# Shaping an antibody against a Blastomonas tail assembly chaperone-like protein

The target, a tail assembly chaperone E/41/14-like protein from Blastomonas (possibly one domain of it): MAAQTIHRLKHPVALQFRQSDGSIRDESITELKLRRPAARDLRLVDSYGSQMVGMMIALIAALSGQEIEVIEKLDAEDFGDLSDVVSDFLPDGPKTGATG

The starting antibody Fv: VH: QVQLVQSGAEVKKPGASVKVSCKASGYIYKYDEISWVRQAPGQGIEWMGWINLDDGKTNYAQKVQGRVTMTTDRSTSTAYMDLRSLRSDDTAVYYCARGLDIILPDDDEDIVKAVWGQGTTVTVSS VL: DVVMTQSPLSLPVTLGQPASISCRSSQSLLDSDGDTYLNWFQQRPGQSPRRLIYKASKRSSGVPDRFSGSGSGTDFTLKISRVEAEDVGFYYCMQNLGATHTFGGGTKVEIK

The predicted pose of the binder on its target:
């Protein structure tokens, strides 16, 4: 597999899986493995215009291979941390401004 | 997104065996399952069974019980369906399909990502 | 096994008109979790099936809103509010309540 950045979640996302026999298994997502973005991932940025949160959700989903619905359930702290990781992958991405 | 890519078409004689592969790409959850169905020419869809990718647990349709074995190889994310003692009425397109429902416990929404392979034609003729 | 019976077997339709397909199960598909485990699949000519409806009435992602599912217990209906040319093909109901899954016999939708 290509090199990936592994991010451990501070607040795991709980999932249930309804199995084909009708039983329920519980699991939580405790980490996301993010691939480096390809140029085609920039098309997601174009699709969102100025909708920064929606764009970042879509990018994290694409780079981690997770369903968007799982990314939408991330704790805000983890979402912020992941957004910083993704921004480091992008050329001159948005930076947290320093207050002066 | 998950994609399922199946092995190529097979032509077999009665009494032989066939093994169809189904390789998954994209994210695979620990508890994902692969279902196998088939469709004879001009006929509807017939369920054959499923296999759990985590523990290899299977359940087979009664019609094929005893002749089918479903297996998985986690290292390659590939599921296999082996059908033995082939008959002419086993001629069909065989499909794999990936699991159905993931539930997010803090609301009523399900993540529903049914994905089907492209199908594998198996022809059994004398 | 749960027997799934579809009607009609063949449904000629006129473009722009509604269409309706029925499916009955030999036993209730309502689970103790309160959900009903009935699915509808579409198979266009020469293609793999795709899921249109799950849990009797919920549309899968990317499915046009002209498709709707209804029903409970043992009687289910798939409706297409205005048939389009791309809707030609076979439609199947399928139950996944228990460990053994079963499909209905299929309904062929074709333009008159």
């Amino acid at each position: 597999m290509a090199a990936q950045t592994i991010h451990r979640l501070k607040h795991p996302v709980a999932l249930q899986f309804r199995q084909s026999d009708g039983s329920i298994r519980d699991e939580s997502i405790t980490e996301l493995k993010l691939r480096r973005p390809a140029a085609r991932d920039l098309r997601l940025v174009d699709s969102y215009g100025s909708q920064m949160v929606g764009m970042m959700i879509a990018l994290i989903a694409a780079l981690s291979g997770q369903e968007i619905e799982v990314i939408e359930k991330l704790d805000a702290e983890d979402f912020g941390d992941l957004s910083d990781v993704v921004s480091d992958f992008l050329p001159d991405g948005p930076k947290t401004g320093a207050t002066g | 997104q998950v994609q399922l890519v199946q092995s190529g078409a097979e032509v077999k004689k009665p009494g032989a065996s066939v093994k169809v592969s189904c390789k998954a790409s994209g994210y695979i959850y620990k508890y994902d399952e692969i279902s196998w169905v088939r469709q004879a020419p001009g006929q509807g869809i017939e369920w054959m069974g499923w296999i759990n990718l985590d523990d290899g647990k299977t359940n087979y349709a009664q019609k094929v019980q005893g002749r089918v074995t479903m297996t998985t190889d986690r290292s390659t994310s590939t599921a296999y369906m082996d059908l033995r003692s082939l008959r002419s009425d086993d001629t069909a397109v065989y499909y794999c399909a990936r699991g159905l429902d993931i539930i997010l416990p803090d609301d009523d929404e399900d993540i529903v990502k049914a994905v089907w392979g492209q199908g594998t034609t198996v022809t059994v003729s004398s | 096994d749960v027997v799934m019976t579809q009607s009609p077997l063949s449904l000629p339709v006129t473009l722009g008109q509604p269409a309706s397909i029925s499916c009955r199960s030999s036993q209730s598909l309502l689970d103790s979790d309160g959900d009903t485990y009935l699915n509808w699949f579409q198979q266009r000519p020469g293609q793999s099936p795709r899921r249109l409806i799950y849990k009797a009435s919920k549309r899968s992602s990317g499915v046009p809103d002209r498709f709707s599912g209804s029903g409970s217990g043992t009687d289910f209906t798939l409706k297409i509010s205005r048939v389009e040319a791309e809707d030609v093909g076979f439609y199947y109901c399928m139950q996944n309540l228990g460990a053994t899954h079963t499909f209905g016999g299929g309904t062929k939708v074709e333009i008159k």

The site has two neighboring parts. Target residues Ala14 to Ile29 form strands joined by a loop at Ser20 and Asp21, mixing hydrophobic Leu15 and Phe17 with charged Arg18 and Arg25. Beside them, a target loop from Gly65 to Glu67 leads into a helix bearing Glu69, Val70 and Lys73.

All structures and binding effects here are computed by a model rather than measured. Numbering is sequential along each chain, with no antibody scheme applied. Each candidate is made from, and compared with, the best design so far, called the parent.

## 1. Heavy-chain Tyr27Thr

Problem: What happens when heavy-chain Tyr27Thr replaces a ring in CDR-H1 with a small polar side chain?

Solution: The candidate ranks about level with the parent, which stays. Tyrosine rests against target Gly65 and Gln66, whereas threonine touches only Gly65 and hydrogen-bonds to its backbone. Heavy-chain Tyr29 and Leu100 gain contacts with target Glu67, perhaps offsetting the lost packing.

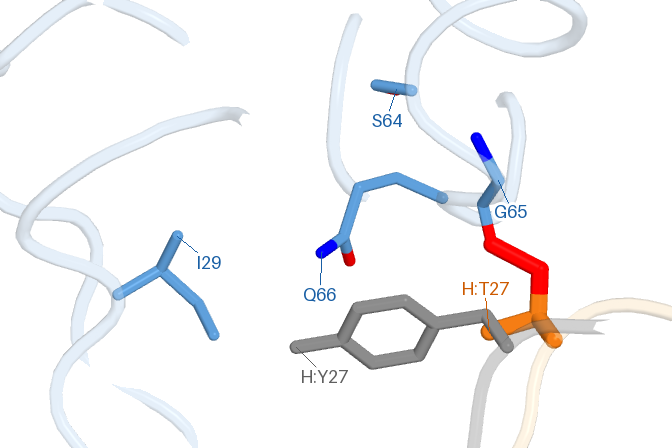
Heavy-chain Tyr27Thr, with the old side chain gray, the new one orange, and target Ile29, Ser64, Gly65 and Gln66 blue. Throughout, dashed lines are the polar contacts of just the one model drawn; some don't hold up in repeat predictions, and the text doesn't count them.

## 2. Light-chain Tyr37Ser

Problem: Light-chain Tyr37Ser, in CDR-L1, keeps a hydroxyl but removes the ring. How does it fare?

Solution: It ranks worse. Tyrosine lies against target Arg18 and hydrogen-bonds to it, while serine scarcely reaches it. New backbone hydrogen bonds form elsewhere, but heavy-chain Glu109 also comes near the like-charged target Glu72. Lost support for the arginine is a likely cost.

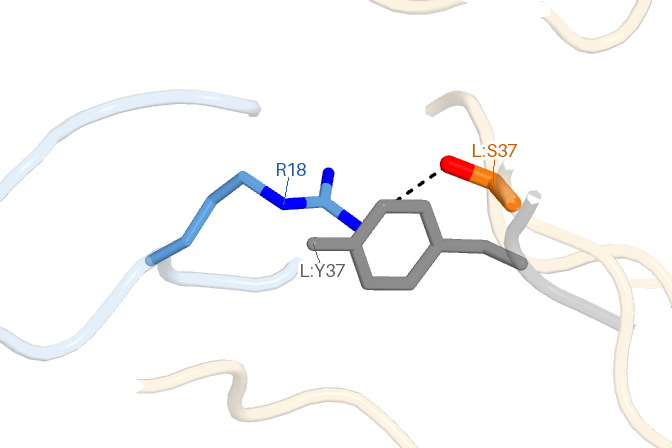
Light-chain Tyr37Ser beside target Arg18.

## 3. Light-chain Tyr37Glu

Problem: What about a negative charge at the same position, with light-chain Tyr37Glu?

Solution: This swap is computed to be unfavorable. Glutamate could in principle replace tyrosine's contacts with a salt bridge to target Arg18, but the model cannot place it reliably. The missing ring may matter, though the structure cannot settle the cause.

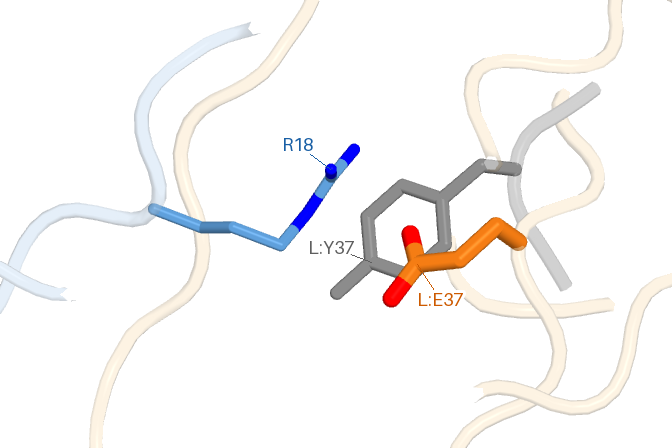
Light-chain Tyr37Glu with target Arg18.

## 4. Heavy-chain Asp101Val/Leu104Phe

Problem: Heavy-chain Asp101Val/Leu104Phe removes a charge from CDR-H3 and adds a ring. Which way does the ranking move?

Solution: The candidate ranks higher and becomes the parent. Valine keeps aspartate's backbone hydrogen bond with target Arg18 and adds packing against that residue. Leucine touches target Glu69 and Lys73; phenylalanine also reaches Leu15 and Val70, spanning strand and helix. Heavy-chain Glu109 gains a salt bridge to target Lys73. Burying more hydrophobic surface plausibly helps, but neither swap can take the credit alone.

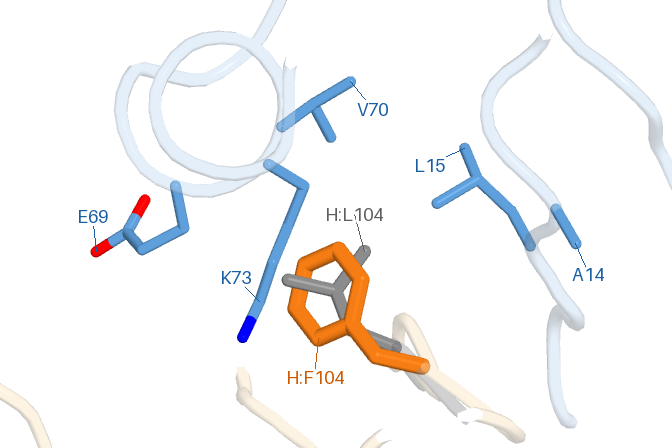
Heavy-chain Leu104Phe among target Ala14, Leu15, Glu69, Val70 and Lys73.

## 5. Heavy-chain Tyr27His/Phe104Ile

Problem: What follows from heavy-chain Tyr27His/Phe104Ile, a smaller ring in CDR-H1 and a branched side chain in CDR-H3?

Solution: The pair ranks lower. Histidine touches target Gly65 as tyrosine does. Isoleucine keeps target Leu15 and Lys73 but loses Glu69 and Val70, and its CDR-H3 neighbors lose some packing on the strand. This suggests poorer filling at heavy-chain position 104, although the swaps are not separated.

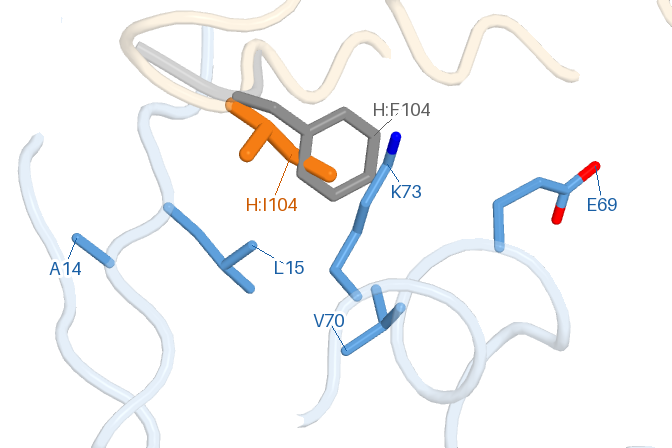
Heavy-chain Phe104Ile with target Ala14, Leu15, Glu69, Val70 and Lys73.

## 6. Heavy-chain Tyr31His/Glu33Phe/Asp107Phe

Problem: Heavy-chain Tyr31His/Glu33Phe/Asp107Phe alters a CDR-H1 ring and turns acids in CDR-H1 and CDR-H3 into aromatics. What should we expect?

Solution: The candidate ranks far worse. In the parent, heavy-chain Tyr31 lies against target Phe17 and Arg25, heavy-chain Glu33 hydrogen-bonds to target Ser20, and heavy-chain Asp107 pairs with target Lys73. Phenylalanine cannot make those polar bonds, which may explain the drop, but the placement of all the new residues is uncertain.

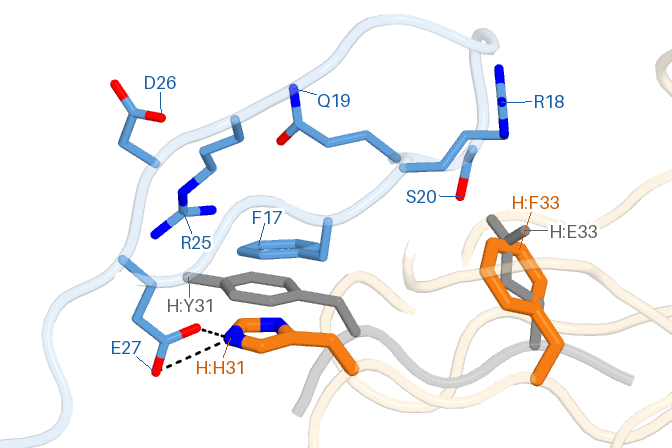
Heavy-chain Tyr31His/Glu33Phe near target Phe17, Gln19, Ser20, Arg25 and Glu27.

## 7. Heavy-chain Tyr29Arg/Ile102Leu and light-chain Ala99Val

Problem: How does the design respond to heavy-chain Tyr29Arg/Ile102Leu, in CDR-H1 and CDR-H3, plus light-chain Ala99Val in CDR-L3?

Solution: These swaps are expected to reduce affinity. Arginine gains a salt bridge to target Glu27 but gives up tyrosine's packing on Gln66 and Glu67 and its bond to the Glu67 backbone. Leucine loses target Leu15, while valine still touches target Asp21. Light-chain hydrogen bonds to target Arg18 and Ser20 also disappear. Together, the losses seem to outweigh the added charge pairing.

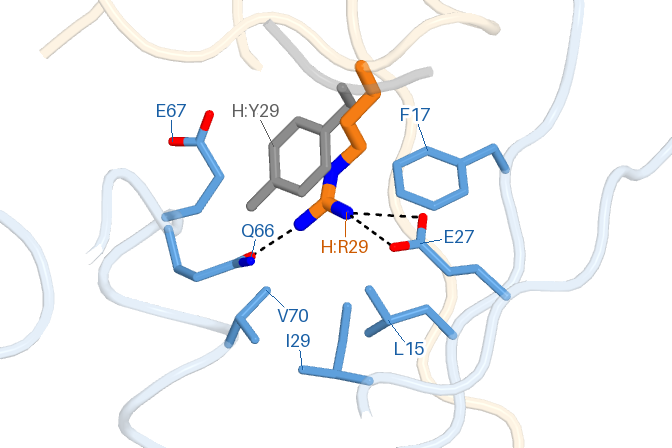
Heavy-chain Tyr29Arg amid target Leu15, Phe17, Glu27, Gln66 and Glu67.

## 8. Light-chain Tyr37Trp

Problem: Light-chain Tyr37Trp enlarges the CDR-L1 ring and removes its hydroxyl. What comes of that trade?

Solution: It ranks better, and this candidate is the new parent. Tryptophan lies against target Arg18 without tyrosine's hydrogen bond. Given the serine and glutamate results, an aromatic face appears to matter more here than a polar group. A broad, electron-rich ring generally suits arginine's flat, positive end.

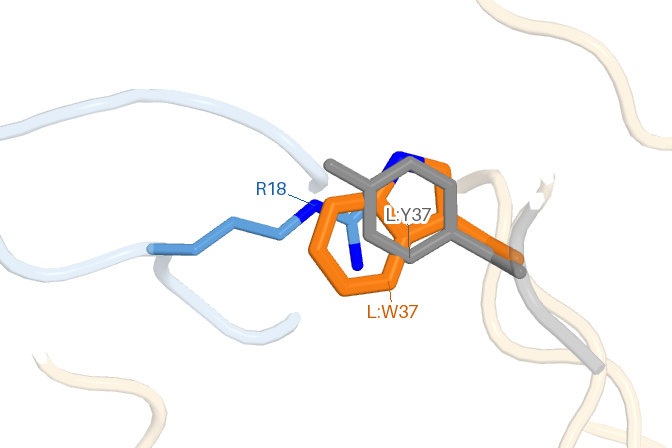
Light-chain Tyr37Trp next to target Arg18.

## 9. Heavy-chain Asn52Gln

Problem: What does lengthening a CDR-H2 amide by one carbon do, as in heavy-chain Asn52Gln?

Solution: The ranking is essentially unchanged, and the parent is kept. Asparagine hydrogen-bonds to target Gln19, while glutamine only grazes target Gln19 and Asp21. That bond may contribute little, since water can satisfy such polar groups too.

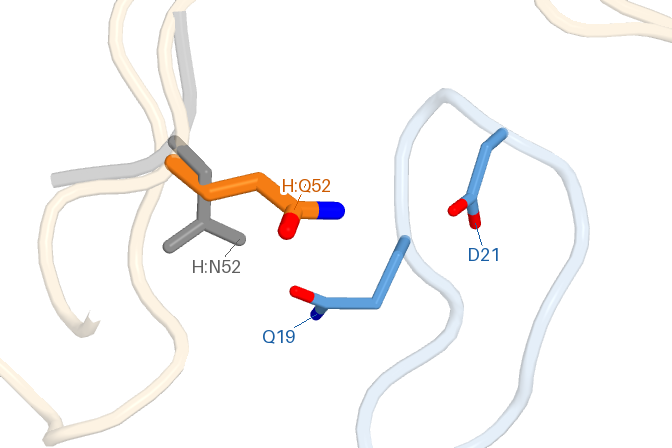
Heavy-chain Asn52Gln near target Gln19 and Asp21.

## 10. Light-chain Leu97Pro

Problem: Light-chain Leu97Pro constrains the backbone of CDR-L3. Does that help, hurt or change nothing?

Solution: The swap is computed to be unfavorable. Proline retains leucine's backbone hydrogen bond to target Arg18, so the local contact offers no explanation. Farther away, packing is lost between heavy-chain Ile103 and target Gln16, and between heavy-chain Lys113 and target Glu67, possibly reflecting a shifted fit.

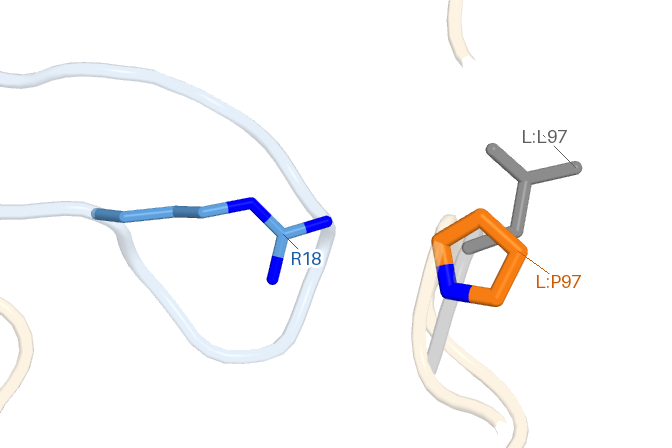
Light-chain Leu97Pro beside target Arg18.

## 11. Heavy-chain Glu33Pro and light-chain Asn96Val

Problem: Suppose CDR-H1 and CDR-L3 each lose a polar side chain, through heavy-chain Glu33Pro and light-chain Asn96Val. Where does the candidate land?

Solution: It ranks far lower. Glutamate hydrogen-bonds to the side chain and backbone of target Ser20, which proline hardly touches. Valine preserves asparagine's backbone bond to target Arg18, but heavy-chain Val101 loses its own. Releasing the target loop is a plausible cause, though either swap could contribute.

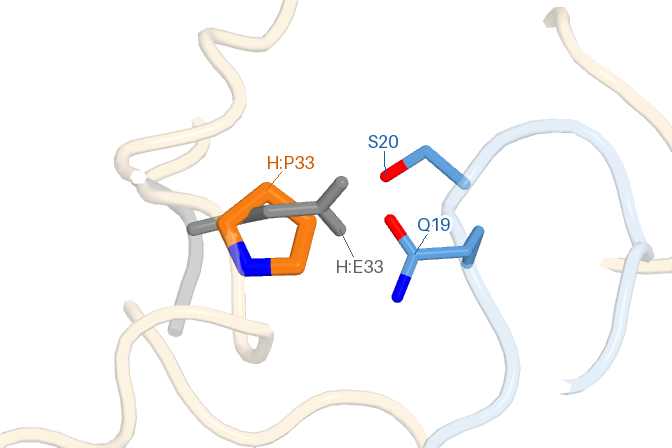
Heavy-chain Glu33Pro with target Gln19 and Ser20.

## 12. Heavy-chain Lys113His

Problem: What is the effect of heavy-chain Lys113His, late in CDR-H3?

Solution: Affinity is expected to fall. Lysine forms salt bridges with target Glu67 and Glu69. Histidine still touches these acids and hydrogen-bonds to Glu69, but is mostly uncharged at neutral pH. This acidic patch apparently prefers a full positive charge.

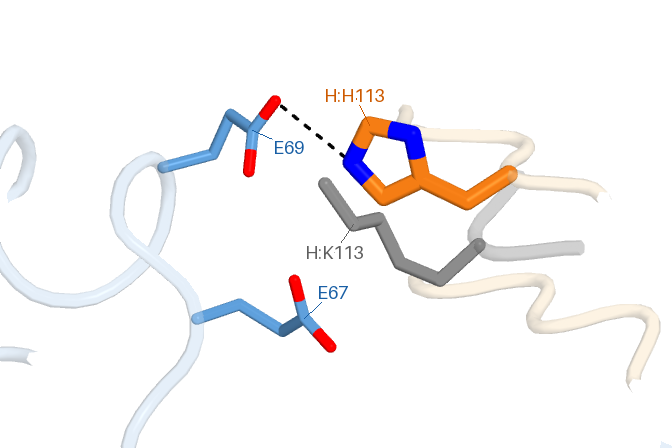
Heavy-chain Lys113His near target Glu67 and Glu69.

## 13. Heavy-chain Phe104Tyr

Problem: Heavy-chain Phe104Tyr adds a hydroxyl to the CDR-H3 ring. How does it compare with the parent?

Solution: Tyrosine ranks worse. Like isoleucine, it keeps target Leu15 and Lys73 but loses Glu69 and Val70. Because this swap comes alone, it shows a predicted preference for phenylalanine, perhaps because a hydroxyl fits poorly in the hydrophobic space between strand and helix.

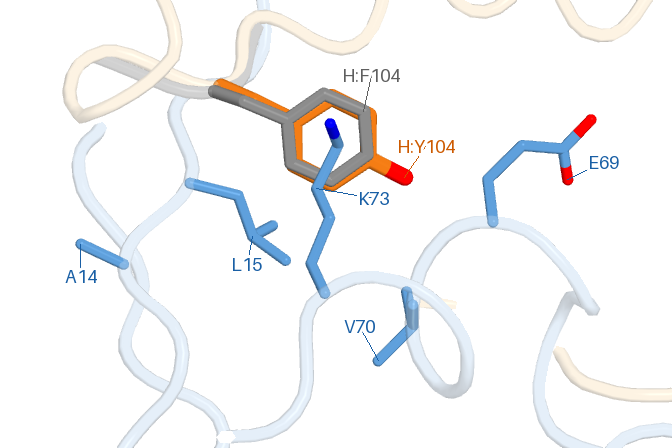
Heavy-chain Phe104Tyr among target Ala14, Leu15, Glu69, Val70 and Lys73.

## 14. Heavy-chain Tyr27Arg/Glu33Val/Asp107Tyr

Problem: What if heavy-chain Tyr27Arg/Glu33Val/Asp107Tyr shifts CDR-H1 and CDR-H3 toward positive charge?

Solution: The combination is computed to be strongly unfavorable. Arginine keeps tyrosine's contact with target Gly65. Valine loses glutamate's hydrogen bonds to target Ser20, and the new tyrosine touches target Lys73 without aspartate's salt bridge. Each candidate lacking heavy-chain Glu33 ranks far lower, which implicates that residue, although it never changes alone.

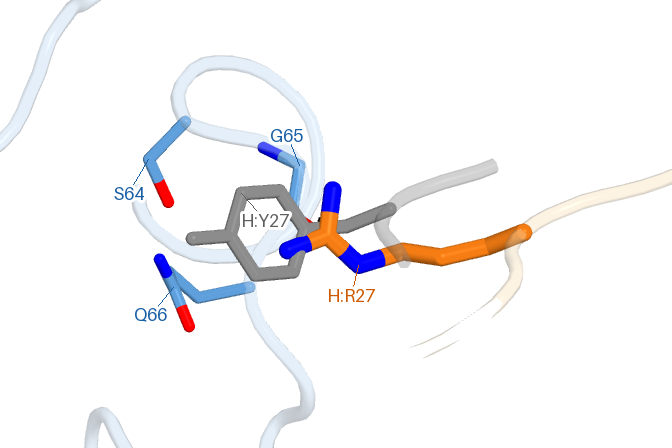
Heavy-chain Tyr27Arg beside target Ser64, Gly65 and Gln66.

## 15. Heavy-chain Glu109Gln

Problem: Heavy-chain Glu109Gln keeps the shape of a CDR-H3 side chain while removing its charge. What results?

Solution: The candidate ranks lower. The salt bridge to target Lys73 becomes an ordinary hydrogen bond, and heavy-chain Asp107 loses its packing against that lysine. With size nearly constant, charge is the likely difference.

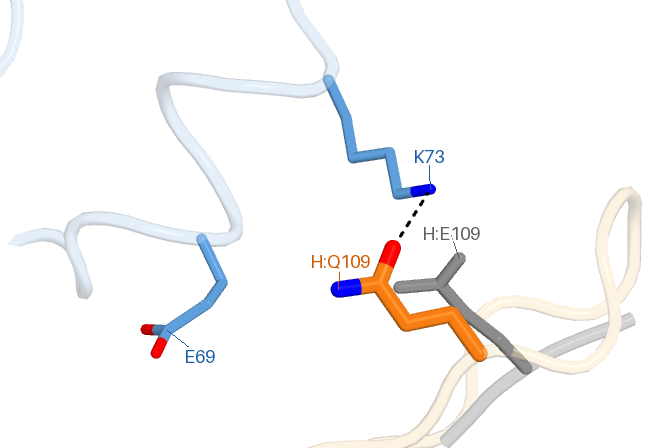
Heavy-chain Glu109Gln with target Glu69 and Lys73.

## 16. Heavy-chain Asp106Trp and light-chain Ala99His

Problem: How does added bulk in CDR-H3 and CDR-L3 fare, with heavy-chain Asp106Trp and light-chain Ala99His?

Solution: The pair is expected to reduce affinity sharply. Aspartate only brushes target Ala14, and tryptophan finds no lasting partner. Histidine touches target Asp21, as alanine does. Elsewhere, some heavy-chain contacts with target Gln16, Gln19 and Glu69 vanish. The bulk may disturb the overall fit, but the contacts do not clearly explain so large a drop.

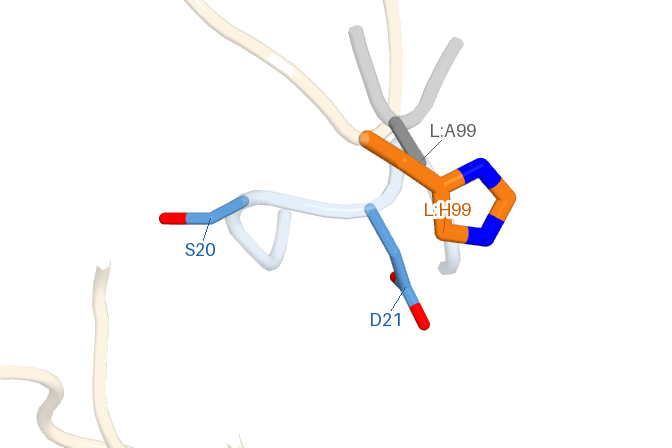
Light-chain Ala99His near target Ser20 and Asp21.

## 17. Heavy-chain Tyr27Ser/Tyr31Gly/Asp108Gly

Problem: Heavy-chain Tyr27Ser/Tyr31Gly/Asp108Gly removes two rings from CDR-H1 and an acid from CDR-H3. Which way does this go?

Solution: The candidate ranks higher and replaces the parent. Serine gives up target Gly65. Heavy-chain Gly31 only grazes target Phe17, losing tyrosine's packing on Phe17 and Arg25 and its backbone bond to Gln19. Heavy-chain position 108 has no stable contact before or after.

In exchange, heavy-chain Tyr29 reaches target Leu15, and the backbone of heavy-chain Lys30 hydrogen-bonds to target Arg25 and Glu27. Smaller residues may let CDR-H1 settle against the strands, though the gain belongs to the swaps as a group.

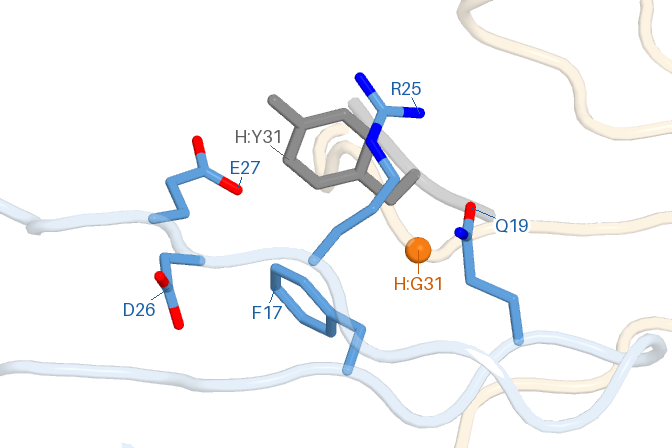
Heavy-chain Tyr31Gly with target Phe17, Gln19, Arg25, Asp26 and Glu27.

## The resulting design and the target's preferences

Candidate 17 is the best overall and ranks far better than the start, with a confidently predicted interface. It carries heavy-chain Tyr27Ser/Tyr31Gly/Asp101Val/Leu104Phe/Asp108Gly and light-chain Tyr37Trp.

Its sequence: VH: QVQLVQSGAEVKKPGASVKVSCKASGSIYKGDEISWVRQAPGQGIEWMGWINLDDGKTNYAQKVQGRVTMTTDRSTSTAYMDLRSLRSDDTAVYYCARGLVIIFPDDGEDIVKAVWGQGTTVTVSS VL: DVVMTQSPLSLPVTLGQPASISCRSSQSLLDSDGDTWLNWFQQRPGQSPRRLIYKASKRSSGVPDRFSGSGSGTDFTLKISRVEAEDVGFYYCMQNLGATHTFGGGTKVEIK

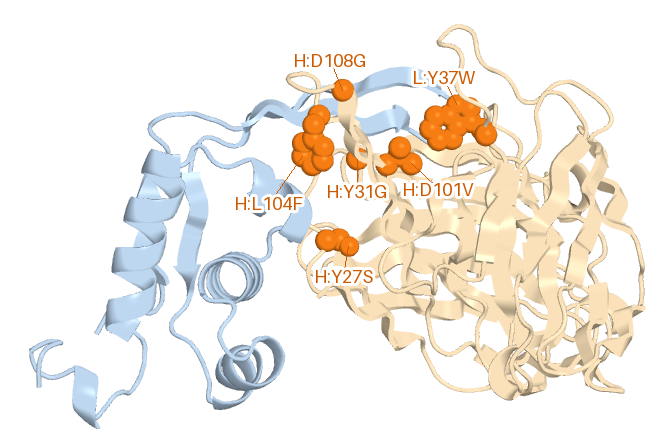
The whole final complex, with the target pale blue, the antibody pale orange, and side chains that differ from the start as orange spheres.

The predictions favor aromatic side chains in two places: tryptophan at light-chain position 37, against target Arg18, and phenylalanine at heavy-chain position 104, between target Leu15 and the helix. Heavy-chain Val101 and Ile103 pair with the target strand through their backbones, while heavy-chain Tyr29 and Ile102 cover target Leu15 and Phe17.

They also favor matched charges around the helix, with heavy-chain Lys113 facing target Glu67 and Glu69, and heavy-chain Glu109 facing target Lys73. On the weaker evidence of combined swaps, they support keeping heavy-chain Asp107 by that lysine, keeping heavy-chain Glu33 bonded to target Ser20, and using small residues at heavy-chain positions 27, 31 and 108.

The changes they discourage are removing the ring beside target Arg18, adding a hydroxyl to heavy-chain Phe104, neutralizing the helix's charged partners, placing proline at light-chain position 97, and adding bulk at heavy-chain position 106 together with light-chain position 99.